# Antibody changes at the surface of Prp

The target was the ribosomal processing cysteine protease Prp: MIKIKYHYTDDFRRKGFTIKGHADFAPIGQDIVCSAVTSNAIGVINSLDRLAKVKFDSVIGQEGFIECLVHEESLNEKTDLLLEHFELTMKSIQKDYRNNIKILKK

The starting antibody Fv, numbered sequentially along each chain, was: VH: EVKLLESGGGLVQPGGSLKLSCAASGFDFDLYPMNWVRQAPGKGLEWIGEIDNDGEEINYTPSLKDKFIISRDNAKNTLYLQMIKVRSEDTALYYCVRLDDIDNQFDSWGQGTLVTVSA VL: QAVVTQESALTTSPGETVTLTCRSSTGAIKRPQSVNWVQEKPDHLFTGLIGGTDIRIPGVPARFSGSLIGDKAALTITGAQTEDEAIYFCALGGRGTWVFGGGTKLTVL

All structures and binding effects described here were inferred by computation, and none was observed in an experiment.

1. Heavy-chain L99Q+I102W+D103L lowered predicted affinity sharply from the starting design. I102 had rested against target helix residues K91, Q94 and K95 and nearby R98, D103 had formed salt bridges with K91 and K95, and L99 had grazed target K105. The candidate could not be placed reliably. Added bulk and lost charge beside the helix were both plausible causes.

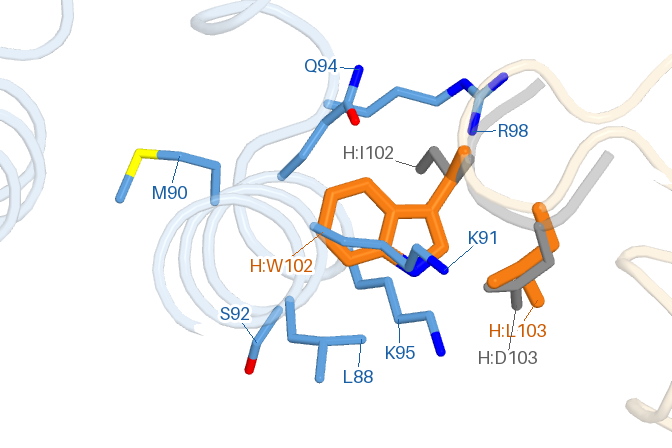
Heavy-chain I102W+D103L laid onto the earlier design's pose near target K91, Q94, K95 and R98, with old side chains gray, new ones orange and target residues blue. Dashes in these pictures mark polar contacts in a single prediction; the discussion ignores those that don't recur across predictions.

2. Heavy-chain L99H+D101I was strongly disfavored by the calculation. Isoleucine could not reproduce D101's salt bridge to target R98, and histidine put a polar ring where leucine had brushed target K105. With no dependable model of the complex, their effects could not be separated.

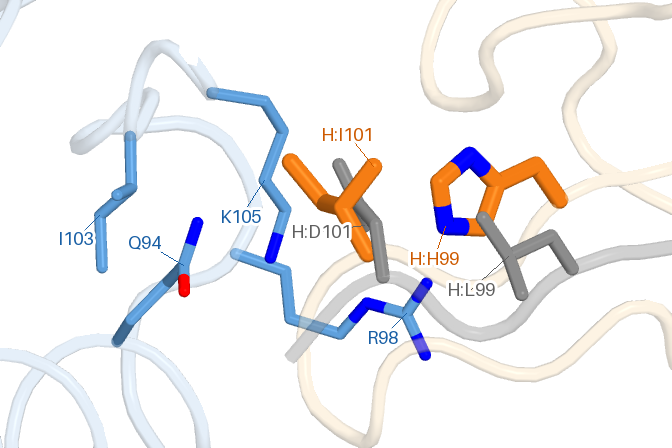
Heavy-chain L99H+D101I with target Q94, R98, I103 and K105.

3. With heavy-chain D28T and light-chain S34A, predicted affinity decreased. Neither original residue had touched the target consistently, and the candidate's placement was uncertain, so contacts offered no explanation.

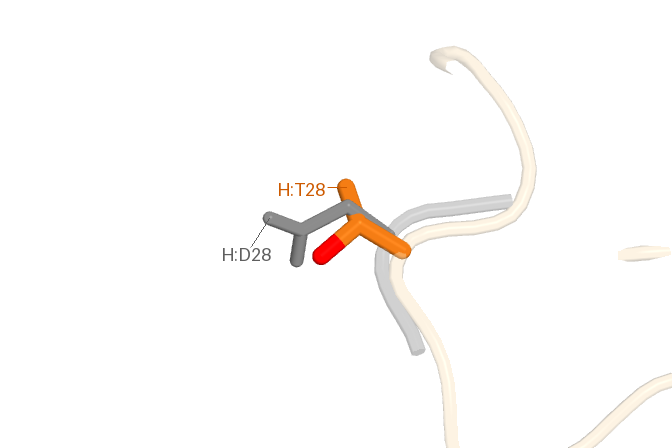
Heavy-chain D28T, with no target residue close enough to draw.

4. Heavy-chain L31R+D101Y+I102Q was much less likely to bind, by the model. All three original residues had met target R98: L31 through a backbone hydrogen bond and packing, D101 through a salt bridge, and I102 through packing. No clear binding arrangement emerged. Removing an acid and adding an arginine near a target arginine may have been a poor electrostatic match.

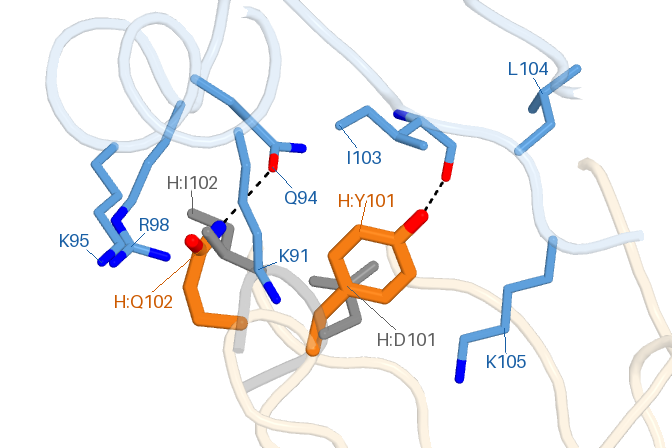
Heavy-chain D101Y+I102Q with target K91, Q94, K95 and R98.

5. Heavy-chain N53D with light-chain R95W left predicted affinity about level. D53 turned a hydrogen bond with target K102 into a salt bridge, while W95 kept the contact with target Y8 and also reached K105. These attractive-looking contacts brought no net benefit, and the starting design remained the best design so far.

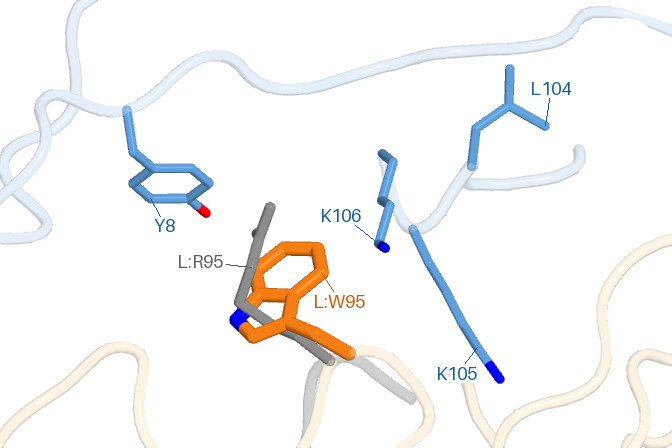
Light-chain R95W with target Y8, L104, K105 and K106.

6. Heavy-chain L31V+I102T with light-chain R31K was predicted to bind more weakly. The heavy-chain changes shortened side chains that had lain against target R98 and its neighbors. The light-chain lysine kept the charge, but not the shape, of the arginine paired with target E84. The complex was too uncertain to show which mattered.

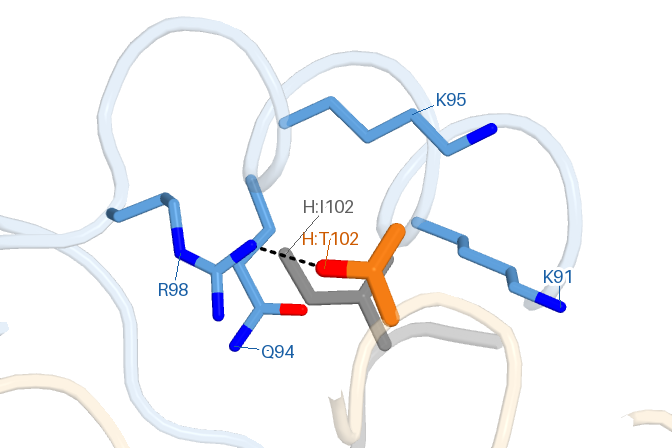
Heavy-chain I102T with target K91, Q94, K95 and R98.

7. For heavy-chain E50D alone, predicted affinity was lower. E50 had made a salt bridge with target K105, and the model found no convincing position for the candidate. Aspartate has the same charge but is one carbon shorter, suggesting that reach mattered here.

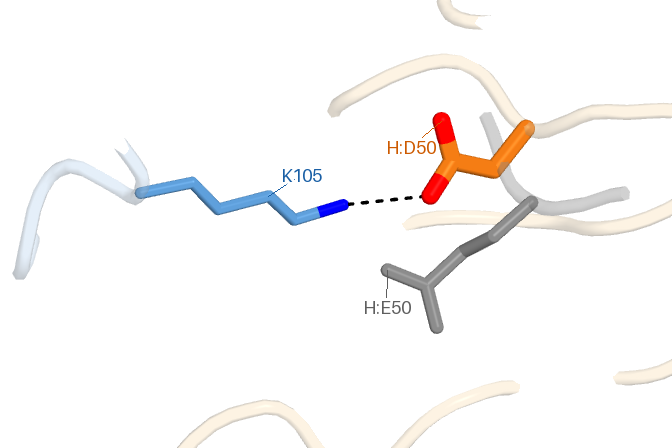
Heavy-chain E50D with target K105.

8. Heavy-chain D100K caused a large decrease in predicted affinity. It replaced an acid salt-bridged to target R98 with a positive side chain, and the binding arrangement became unreliable. Attraction had probably turned into repulsion.

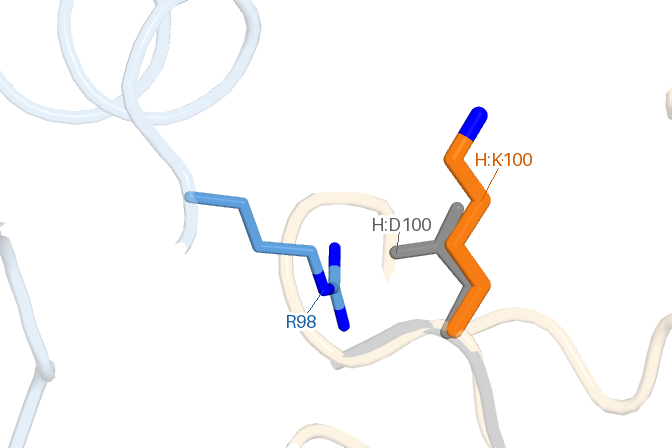
Heavy-chain D100K laid onto the earlier design's pose beside target R98.

9. Heavy-chain L31H made little difference to predicted affinity. Histidine still lay against target R98 and N99, trading the backbone hydrogen bond to R98 for a hydrogen bond to N99. Elsewhere, heavy-chain E56 gained a salt bridge to target K3 while D103 lost its bridge to target K95. The exchanges seemed to balance, and leucine stayed.

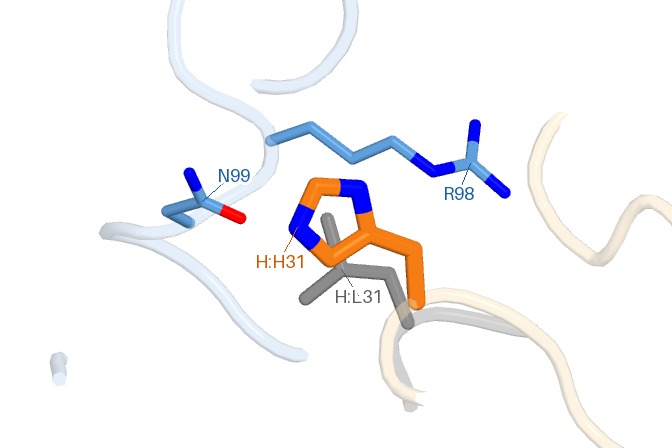
Heavy-chain L31H with target R98 and N99.

10. With light-chain P32G, predicted affinity increased greatly. Proline had pressed against target Y8 and F12, whereas glycine only skimmed those residues and R14. Heavy-chain E57 gained a hydrogen bond to the backbone of target K106, and heavy-chain N59 and D52 settled against target K106 and K102, respectively, although D103 lost its bridge to target K91. Removing the rigid ring may have let the whole antibody seat better. This became the best design so far.

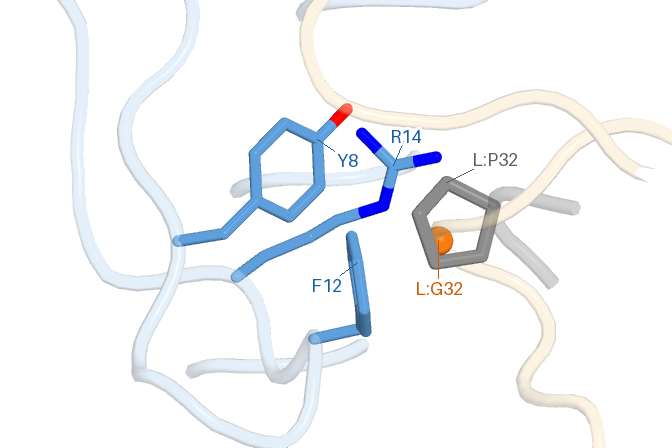
Light-chain P32G with target Y8, F12 and R14.

11. Heavy-chain I102H+D103E with light-chain G96R was predicted to bind far more weakly than the P32G design. I102 had fitted against the target helix, D103 had paired with target K95, and G96 had just reached target K105. No trustworthy complex resulted. A polar ring on the helix, a longer acid or an arginine near a lysine could each have contributed.

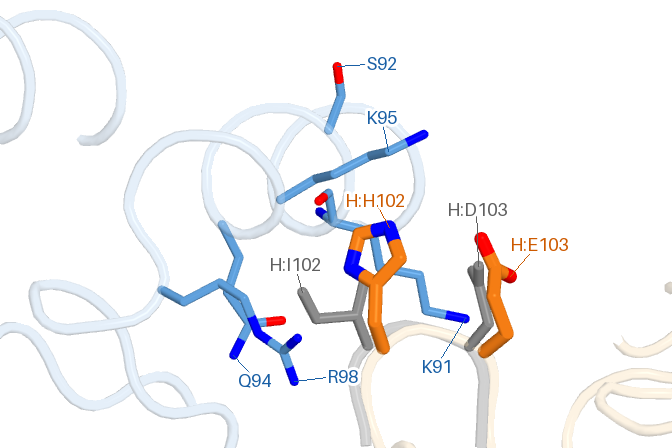
Heavy-chain I102H+D103E with target K91, Q94, K95 and R98.

12. The calculation heavily disfavored heavy-chain I102V with light-chain Q33D. Valine trimmed the side chain facing the target helix, and aspartate replaced a glutamine that had rested on target F12. A charge beside that aromatic ring may have been costly, but the candidate's position was unresolved and neither change was tested alone.

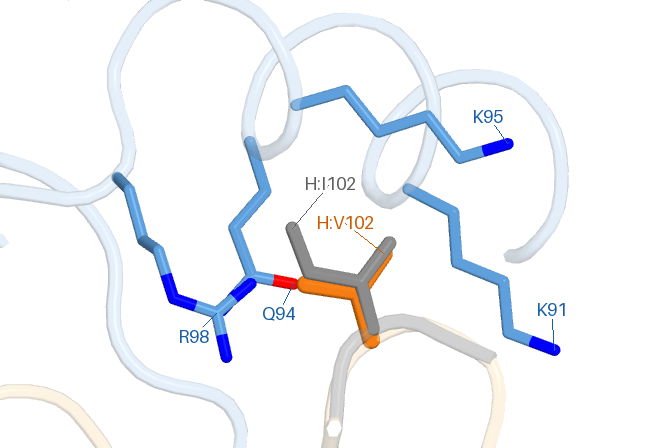
Heavy-chain I102V with target K91, Q94, K95 and R98.

13. Light-chain K30R+G93E was more likely to bind, by the model. R30 kept lysine's salt bridge to target D11 and its contact with F12, and added a hydrogen bond to the D11 backbone, despite approaching the positive target R13. E93 made a salt bridge to target K106, where glycine had offered no steady contact, while heavy-chain E57 lost its hold on that residue. Either change could have helped, and both joined P32G in the best design so far.

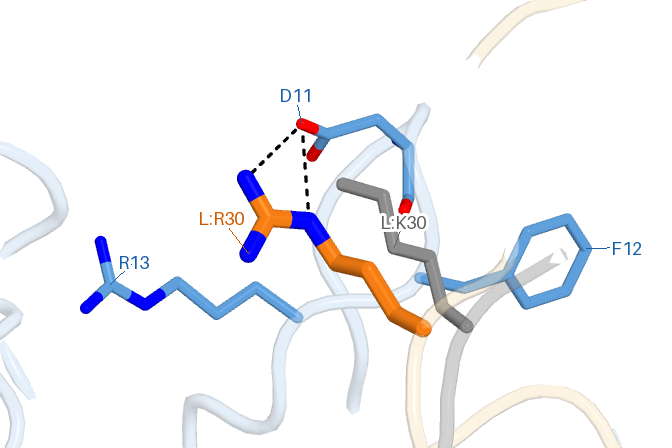
Light-chain K30R with target D11, F12 and R13.

14. Predicted affinity decreased with heavy-chain F106L. Neither side chain made lasting contact with the target, yet light-chain R30 lost its hydrogen bond to the target D11 backbone, and heavy-chain contacts around target K105 and K106 shifted. The phenylalanine may have supported the binding loops from behind, and it was retained.

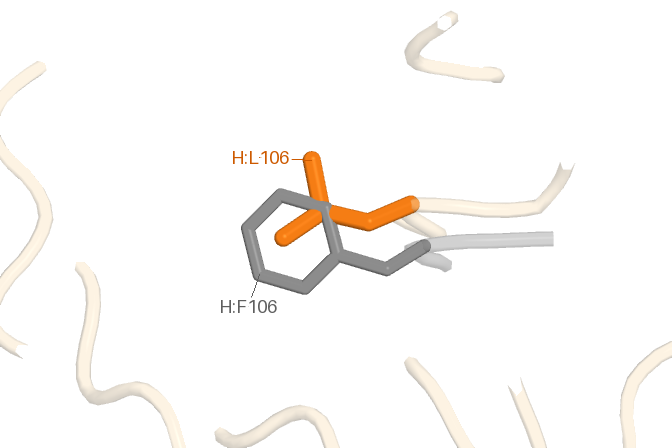
Heavy-chain F106L, with no target residue within drawing range.

15. Heavy-chain N53Q was neither favored nor disfavored by the calculation. Glutamine leaned against target K102 where asparagine had hydrogen-bonded to it, suggesting that this bond was dispensable. Heavy-chain E56 picked up a salt bridge to target K3, and D103 lost its bridge to target K95. The best design so far was unchanged.

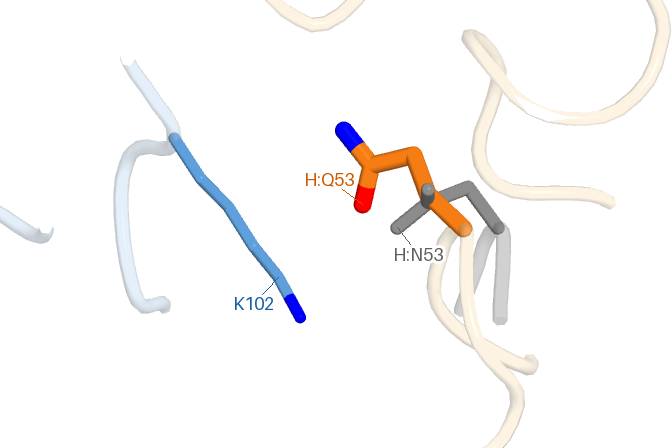
Heavy-chain N53Q with target K102.

16. For heavy-chain L31V+D103G+N104D, predicted affinity was much lower. V31 still touched target R98, and D104 formed a salt bridge to target K91, but G103 gave up the bridge to target K95. Heavy-chain Y32 and D100 both lost R98, and I102 lost target Q94. The changes may have reshaped the CDR-H3 loop at a cost the new bridge could not repay.

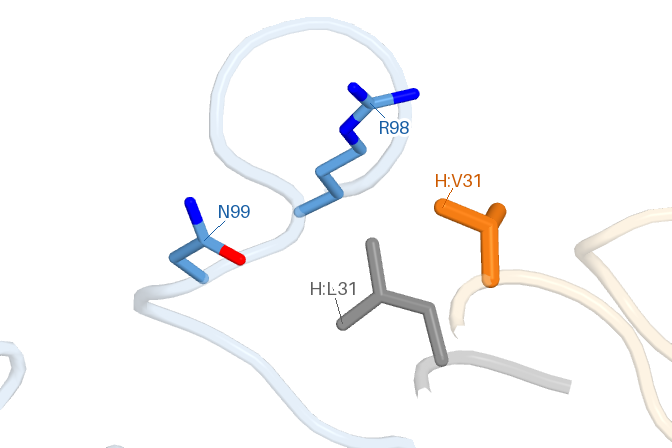
Heavy-chain L31V with target R98 and N99.

17. Heavy-chain N53Q+I102V with light-chain T97V was favored by the calculation. Q53 again lay against target K102, and heavy-chain E56 engaged target K3. V102 stayed on target K91, Q94 and K95 but lost R98 and a backbone hydrogen bond to K91. Light-chain position 97 had no steady target contact before or after. N53Q alone had been neutral and I102V had been part of candidate 12, so the source of the gain was unclear. All three changes entered the best design so far.

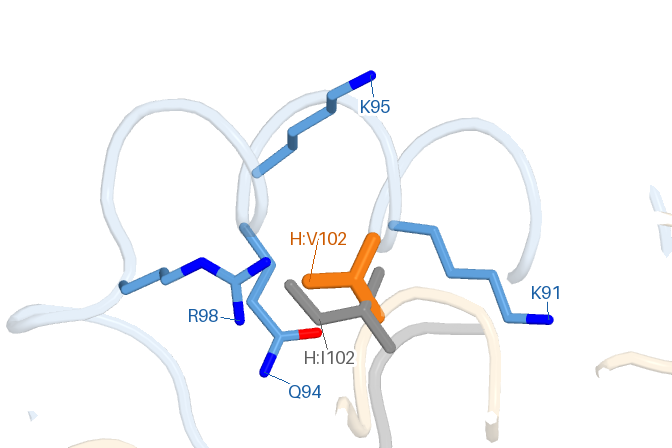
Heavy-chain I102V with target K91, Q94, K95 and R98.

18. Light-chain R30Q left predicted affinity essentially unchanged. Glutamine gave up the salt bridge and hydrogen bond with target D11 but kept the contact with F12. It also removed a positive charge near target R13, which may have offset the loss. Arginine stayed.

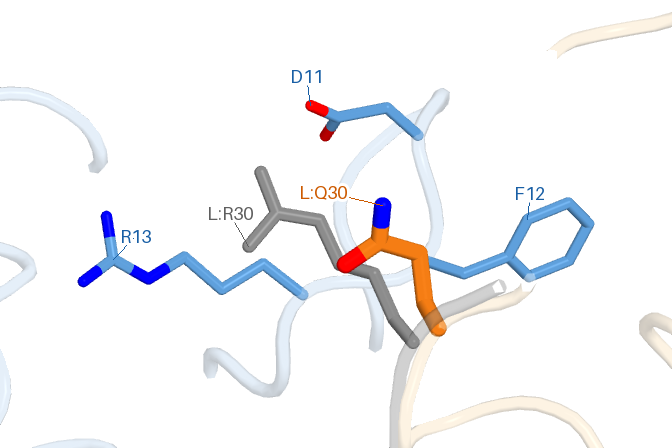
Light-chain R30Q with target D11, F12 and R13.

Candidate 17 was the best design overall, with a confidently modelled interface and far higher predicted affinity than the start. It carried heavy-chain N53Q+I102V and light-chain K30R+P32G+G93E+T97V: VH: EVKLLESGGGLVQPGGSLKLSCAASGFDFDLYPMNWVRQAPGKGLEWIGEIDQDGEEINYTPSLKDKFIISRDNAKNTLYLQMIKVRSEDTALYYCVRLDDVDNQFDSWGQGTLVTVSA VL: QAVVTQESALTTSPGETVTLTCRSSTGAIRRGQSVNWVQEKPDHLFTGLIGGTDIRIPGVPARFSGSLIGDKAALTITGAQTEDEAIYFCALEGRGVWVFGGGTKLTVL

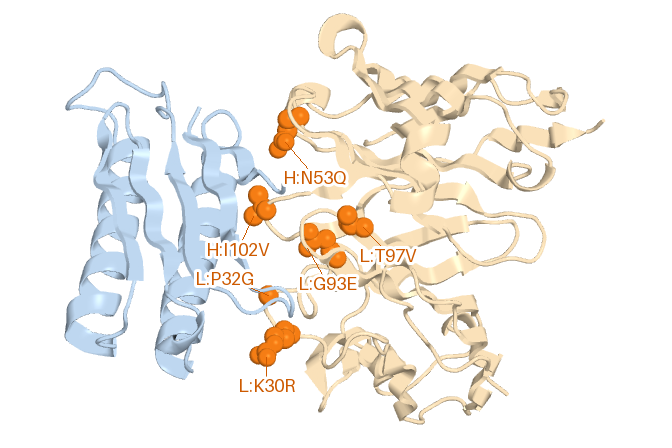
The final complex, with the target pale blue, the antibody pale orange and side chains that differ from the start shown as orange spheres.

Against this largely positive face of Prp, the predictions favored well-placed heavy-chain acids. The clearest cases were D100 opposite target R98 and the longer glutamate at position 50 opposite target K105. Heavy-chain D52, D54 and E56 surrounded target K102, with E56 also reaching K3, while E57, I58 and N59 held the target's C-terminal end. On the target helix, the favored designs had a branched hydrophobic residue, isoleucine or valine, at heavy-chain 102.

In the light chain, the predictions strongly favored glycine over proline at 32. The final design also kept R31 paired with target E84, Q33 against target F12, and R95 along target Y8, T9 and D10. Light-chain 30 accepted arginine or glutamine beside target F12, and heavy-chain 31 and 53 also allowed some variety.

The predictions argued against reversing the charge of heavy-chain D100, shortening E50 or shrinking F106. Bulky or polar residues at heavy-chain 102 and replacements of D101 or D103 also fared poorly, though only in combination with other changes. A new salt bridge did not by itself promise higher predicted affinity, and the largest gain came from removing a side chain.